The target was the C-terminal domain-containing protein of the GreA/GreB transcription elongation factor family from Mucilaginibacter, and the binder was a nanobody.

Target sequence: MRTIPLILTKEEYKLLTDQYESVTTPVFNKQKLFQELKDAKIVGPQSMPLNVVSSNSDVLIWNINKNQTFSISIVAEDSPERGTNKIRVTDPIVVALLGYPAGAMTEWEMKDGINKFKVISVGQGRVDDALAGHHRS

Starting nanobody: QVQLVESGGALVQPGGSLRLSCAASGFTSNALYARWYRQAPGKEREWVAGMWVKVGRQSYEDSVKGRFTISRDDARNTVYLQMNSLKPEDTAVYYCNVGYGGDYWGQGTQVTVSS

Predicted structure:
């Protein structure tokens, strides 16, 4: 069965190819990245679908193996960490899900073994600075 | 069927230049990467240069950076390695490697740099 192509920006594609090349990336994850990146669709940031996990998304995730549901807010790789659910784009959970639409399921080898994840929902990240003609001093 | 044929290897003096070619049938469809590796006698095969086909991004091993350039010609379905300022330590068999539905390798082309 064919998988749905990932939808990625050029910067996100670079991030995933860096993960593919990393000597610390498990073989299972390298094999998945090979198939995903080979067929990936590259889009400009303004063309990113709203339901696709991107570098500024809020994501609700179900870890099926652990029967745990949790949310993360993805932040840029060089952004200062601000909160408990602010996750950098290089974190394994983000690498596992980047470019997937809501409803998708995928497997990823974490430090504790292969886990199956479902993307429950995707929302836009905060846009407070972009909207703020009226930010604090 | 994907087939890779390298060519362009030769004997050259230090400071000289060569351009290696890797001709592929079906190469441009669904390929993830194109890479050049080399293997000197008694050594392990080592990565030299690579390109991510979908976006054209290039990368190089430190000892060849600035001297070697990987490129691709879609019309000829060919990947190239331009090698300038050649040194004796560049002597090796050079291999083309393509990630295309599987991991494909050419048979290699000999480059010898000798004064």

The site comprised the target's helical stretches from Lys10 to Glu21 and Phe34 to Lys38, with loop residues Ala40 and Ile42. Numbering runs sequentially along each chain, without an antibody scheme. All structures and binding changes here were computed, and none was observed experimentally.

## Variant 1: N30K, G99N, G102A

In the starting design, the first running best, CDR1 Asn30 rested against target Lys38, while CDR3 Gly99 and Gly102 grazed target Phe34. The N30K/G99N/G102A variant was expected to bind on par with it and was not kept. Lys30 formed a salt bridge with target Asp39 and Asn99 hydrogen-bonded to target Tyr20, but binder Trp52 lost contact with Tyr20, perhaps offsetting the gains.

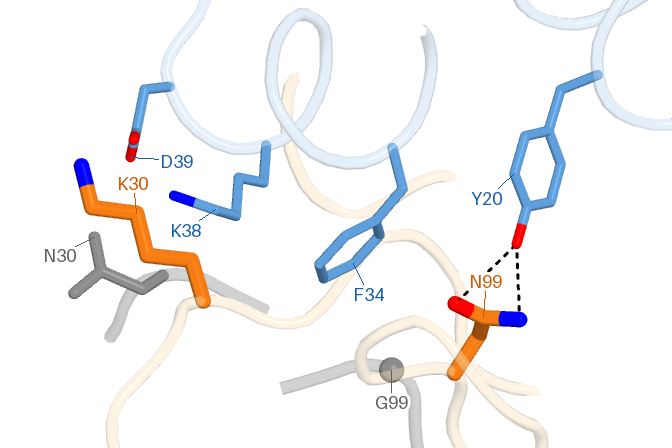
N30K and G99N near target Tyr20, Phe34, Lys38 and Asp39, with old side chains gray, new ones orange and target residues blue. In every panel, a dashed line is a polar contact in that particular model; the discussion ignores those that don't recur across predictions.

## Variant 2: N30H, V55P, G99K

Besides Asn30 and Gly99, this variant replaced CDR2 Val55, which lay against target Tyr13 and Ile42. Predicted affinity after N30H, V55P and G99K stood far below that of the running best. No reliable complex emerged, although proline's restricted backbone may have distorted CDR2.

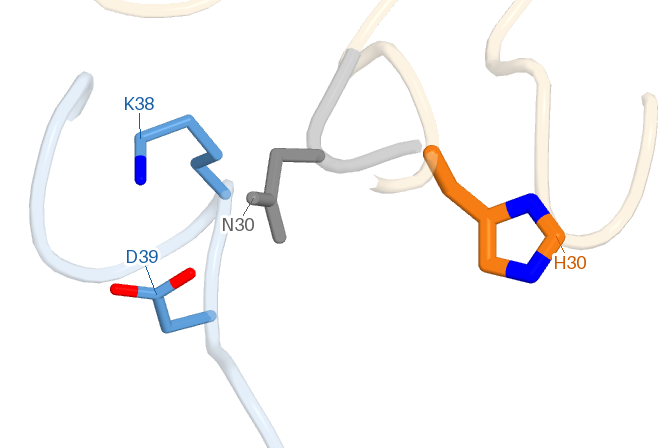
N30H, laid onto the earlier pose, near target Lys38 and Asp39.

## Variant 3: Y33R, R57D

Binder Tyr33 touched target Tyr20 and Phe34, and binder Arg57 met target Lys14 and hydrogen-bonded to Thr17. Introducing Y33R and R57D raised the predicted affinity, and this variant became the running best. Arg33 formed salt bridges with target Asp18 and Glu21, and Asp57 with target Lys10 and Lys14, despite the nearby negative Glu11. Matching opposite charges along the helix probably helped, though neither substitution was tested alone.

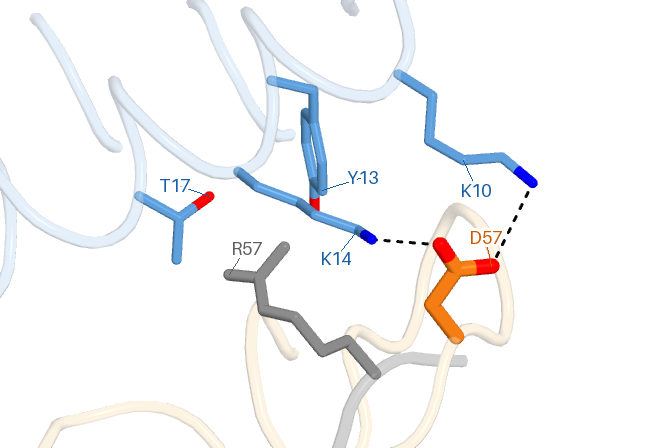
R57D near target Lys10, Tyr13, Lys14 and Thr17.

## Variant 4: K54L, Y100W

Binder Lys54 lay along target Tyr13, Ala40 and Ile42 and hydrogen-bonded to the backbone of Lys38 and Ala40; binder Tyr100 touched target Phe34. The K54L/Y100W variant was expected to bind more weakly than the running best. Trp100 still met Phe34, and Leu54 kept Tyr13 and Ile42. Leucine's side chain cannot donate hydrogen bonds, however, and their loss may have gone uncompensated.

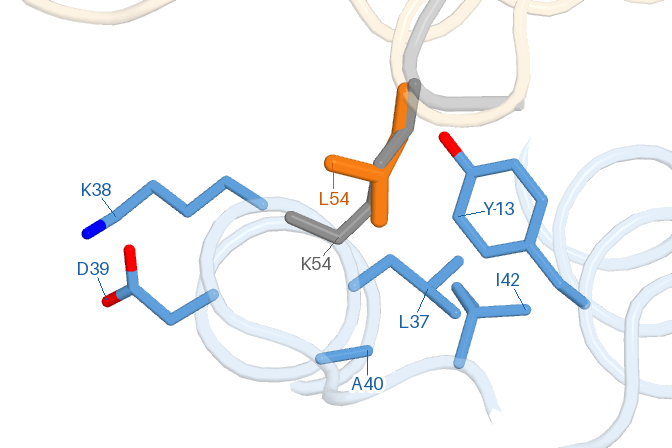
K54L near target Tyr13, Lys38, Ala40 and Ile42.

## Variant 5: V55P, Y100F

Binder Val55 now touched target Lys10 as well as Tyr13 and Ile42, and Tyr100 lay against target Phe34. Computed affinity after V55P and Y100F stood far below that of the running best. The binder could not be placed reliably. Since Y100F removed only a hydroxyl, suspicion again fell on proline.

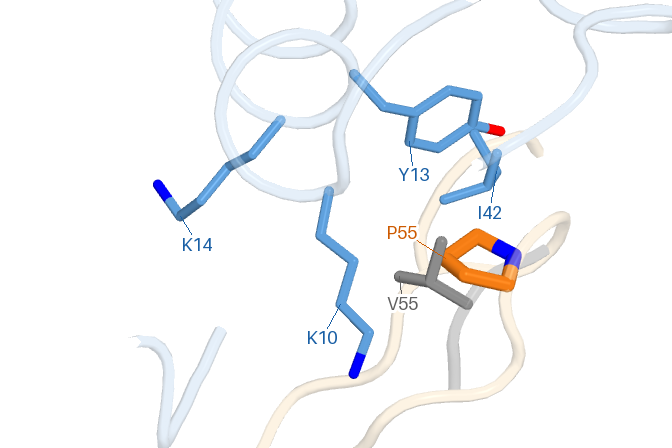
V55P near target Lys10, Tyr13, Lys14 and Ile42.

## Variant 6: L32V, K54G

Binder Leu32 nestled against target Tyr20, Phe34 and Leu37, while Lys54 bonded to the target backbone. Introducing L32V and K54G sharply lowered the predicted affinity. The pose was uncertain, but shortening one side chain and removing the other plausibly weakened both holds.

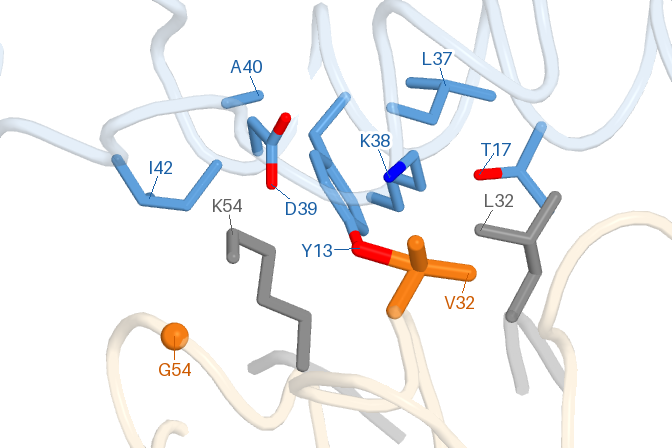
L32V and K54G near target Tyr13, Leu37, Lys38, Ala40 and Ile42.

## Variant 7: N30S, R33N

Binder Asn30 touched target Lys38, and Arg33 paired with target Asp18 and Glu21. The N30S/R33N variant was expected to bind more weakly than the running best. Ser30 only brushed target Phe34. Asn33 hydrogen-bonded to Glu21, but this short, neutral residue apparently offered too little in place of the salt bridges.

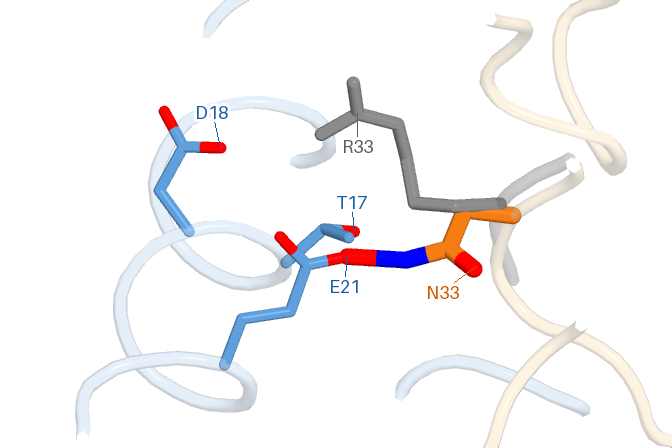
R33N near target Thr17, Asp18 and Glu21.

## Variant 8: N30L, R35Q, D57L

Binder Arg35 formed a salt bridge with target Glu21, Asp57 paired with target Lys10 and Lys14, and Asn30 touched target Lys38. Modelled affinity after N30L, R35Q and D57L stood far below that of the running best. No dependable pose resulted, possibly because both ends of the charge match had been neutralized.

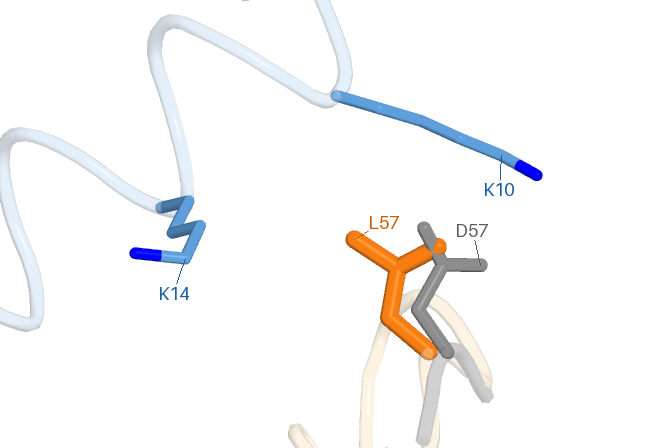
D57L near target Lys10 and Lys14.

## Variant 9: R35N, D57S

Here the binder's salt-bridging Arg35 and Asp57 gave way to small polar residues. Introducing R35N and D57S greatly lowered the predicted affinity. Asn35 hydrogen-bonded to target Glu21 and Ser57 touched target Lys14, suggesting that contact without charge was a poor replacement.

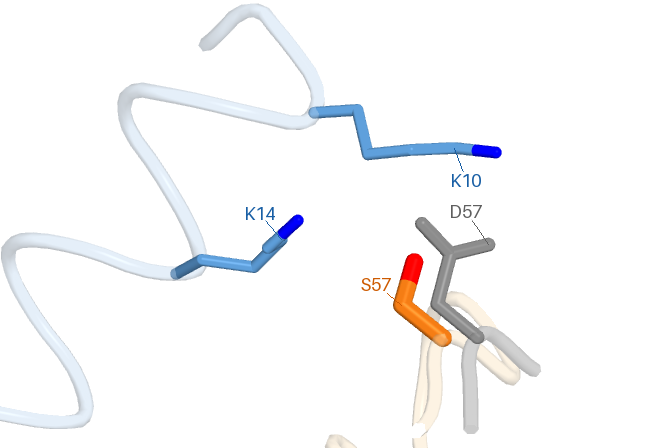
D57S near target Lys10 and Lys14.

## Variant 10: R35T, Y100R

Binder Arg35 paired with target Glu21, and Tyr100 leaned on target Phe34. The R35T/Y100R variant was expected to bind more weakly than the running best. Arg100 retained Phe34 and added a backbone hydrogen bond to target Tyr20. Thr35 made no lasting contact, so the missing salt bridge was the likelier cause.

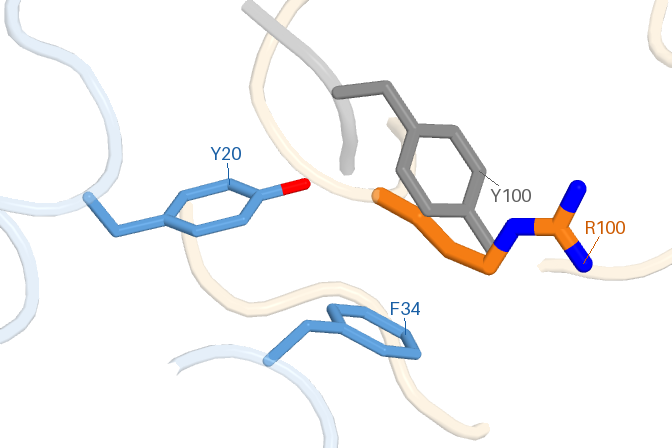
Y100R near target Tyr20 and Phe34.

## Variant 11: R33K, K54E, V55I

Binder Arg33 engaged the target's acidic pair, Lys54 its backbone, and Val55 its Tyr13 and Ile42. Predicted affinity after R33K, K54E and V55I stood far below that of the running best. There was no trustworthy structure to explain this, but K54E was the most drastic change, since glutamate cannot donate hydrogen bonds to backbone carbonyls.

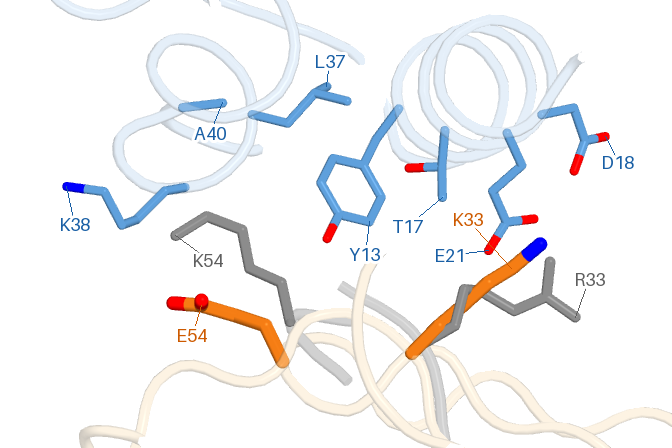
R33K and K54E, laid onto the earlier pose, near target Asp18, Glu21, Lys38 and Ala40.

## Variant 12: R33F, K54I

Hydrophobic residues replaced binder Arg33 and Lys54, with their salt bridges and backbone hydrogen bonds. Introducing R33F and K54I left the predicted affinity about the same, and the running best stayed. Phe33 met target Tyr20, and Ile54 lay along target Lys38, Asp39, Ala40 and Ile42. Binder Trp52 regained Tyr20, and Asn30 hydrogen-bonded to Asp39. This rearranged interface seemingly compensated for the lost polar bonds.

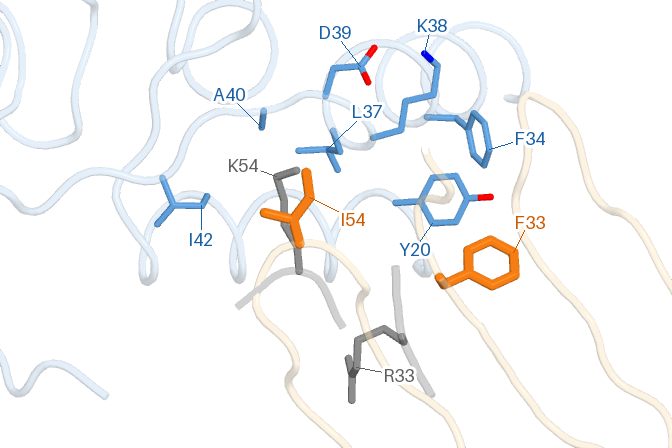
R33F and K54I near target Tyr20, Phe34, Lys38, Ala40 and Ile42.

## Variant 13: N30S, R35S, Y100Q

Binder Asn30, Arg35 and Tyr100 met target Lys38, Glu21 and Phe34, respectively. The N30S/R35S/Y100Q variant was expected to bind more weakly than the running best. Ser30 and Gln100 kept those partners, but Ser35 disengaged and binder Arg33 also lost its bridge to Glu21. Leaving that glutamate unpaired was probably costly.

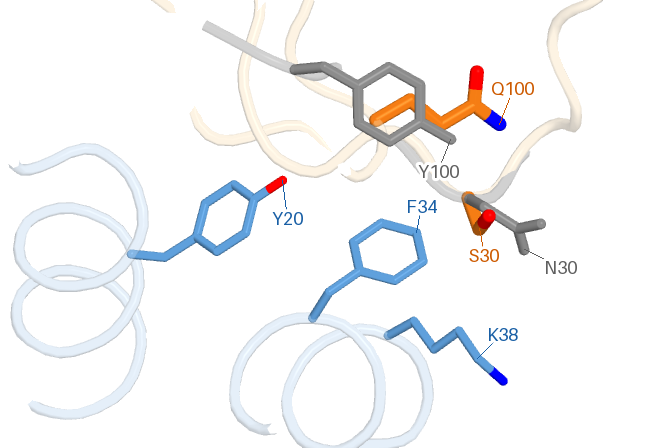
N30S and Y100Q near target Tyr20, Phe34 and Lys38.

## Variant 14: R33E, R35Y, V55I

Both binder arginines facing target Glu21 were replaced, along with Val55 beside target Ile42. Computed affinity after R33E, R35Y and V55I stood far below that of the running best. The placement was unreliable, but repulsion between Glu33 and target Asp18 and Glu21 was a plausible contributor.

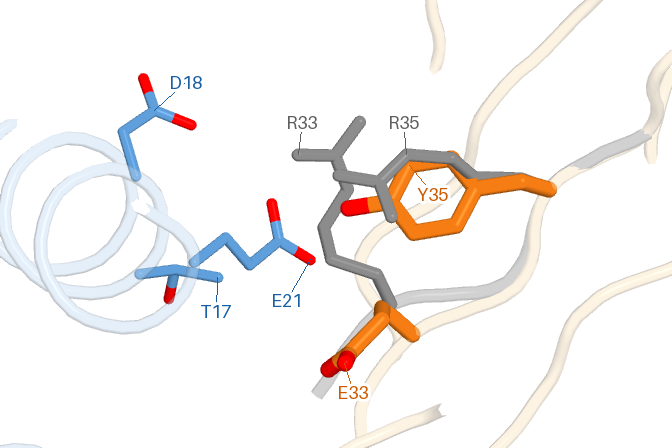
R33E and R35Y, laid onto the earlier pose, near target Thr17, Asp18 and Glu21.

## Variant 15: L32P, V55T

Binder Leu32 touched target Tyr20, Phe34 and Leu37, and Val55 touched target Lys10, Tyr13 and Ile42. Introducing L32P and V55T sharply lowered the predicted affinity. No convincing complex formed. Proline may have bent CDR1, while threonine would have put a hydroxyl against a largely nonpolar patch.

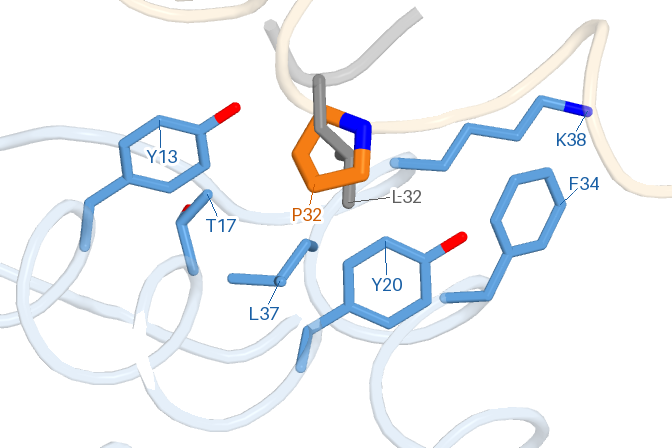
L32P near target Tyr20, Phe34 and Leu37.

## Variant 16: W52F, V55L, Y100D

Binder Trp52 lay on target Tyr13, Lys14 and Thr17, Val55 on Lys10, Tyr13 and Ile42, and Tyr100 on Phe34. The W52F/V55L/Y100D variant was expected to bind more strongly and became the running best. Phe52 kept tryptophan's partners and also touched target Ser137, Leu55 additionally reached target Lys14, and Asp100 met target Tyr20 instead of Phe34. CDR2 may have fitted the helix more closely, but the contributions could not be separated.

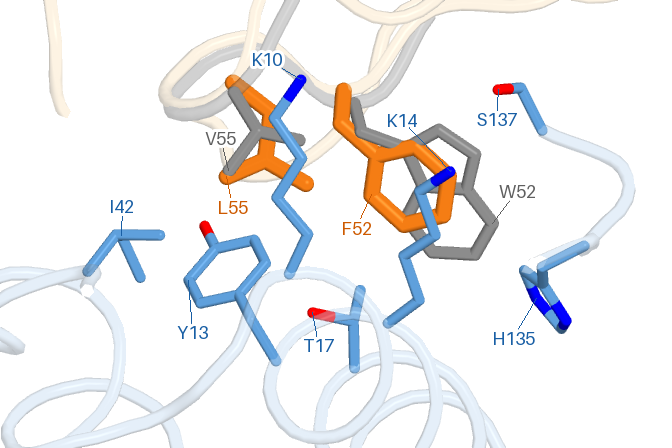
W52F and V55L near target Lys10, Tyr13, Lys14, Thr17, Ile42 and Ser137.

## Variant 17: G99L, G101A

Binder Gly99 grazed target Glu21, and Gly101 had no persistent partner. Predicted affinity after G99L and G101A stood above that of the running best, and both were kept. Leu99 settled against target Tyr20 and Glu21, while Ala101 touched target Phe34 and made a backbone hydrogen bond to Tyr20. The added nonpolar surface, and perhaps a stiffer CDR3, apparently outweighed some lost packing elsewhere and the approach of binder Asp103 to the like-charged Glu21.

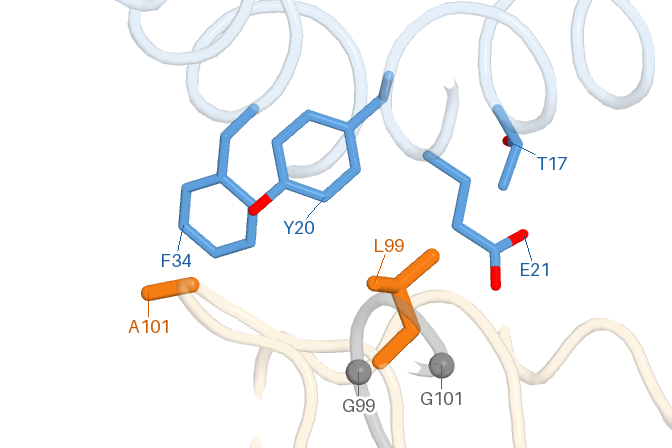
G99L and G101A near target Thr17, Tyr20, Glu21 and Phe34.

## The resulting design

The overall best was variant 17, carrying Y33R, W52F, V55L, R57D, G99L, Y100D and G101A. It was confidently modelled and predicted to bind far more strongly than the starting design.

Final sequence: QVQLVESGGALVQPGGSLRLSCAASGFTSNALRARWYRQAPGKEREWVAGMFVKLGDQSYEDSVKGRFTISRDDARNTVYLQMNSLKPEDTAVYYCNVLDAGDYWGQGTQVTVSS

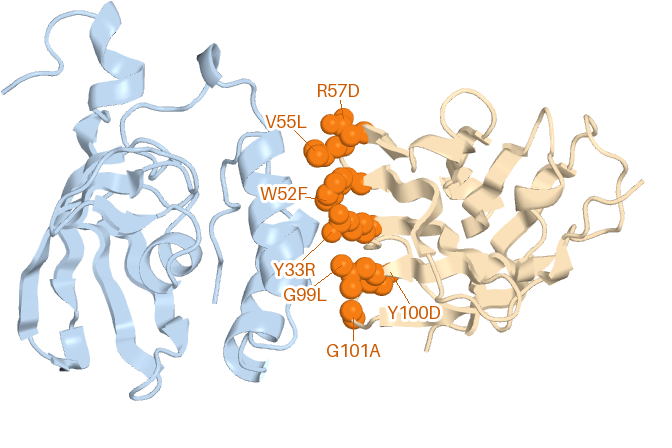
The final complex, with the target pale blue, the binder pale orange and side chains differing from the start as orange spheres.

Although no substitution was tested alone, the predictions favored matching the target's charges: binder Arg33 and Arg35 opposite Asp18 and Glu21, and binder Asp57 opposite Lys10 and Lys14. They favored nonpolar side chains beside these pairs, with binder Phe52 and Leu55 around target Tyr13, and Leu32, Leu99 and Ala101 against the target's Tyr20 and Phe34 patch. Binder Lys54 suited the backbone of target Lys38 and Ala40, though isoleucine was tolerated together with Phe33. Position 100 needed no aromatic ring in the final design.

The predictions disfavored variants that removed the binder's Arg35, neutralized Asp57, shortened Leu32, placed glutamate at 33 or 54, or put proline at 32 or 55. Variants with isoleucine or threonine at 55 also fared poorly, though their accompanying substitutions may have been responsible.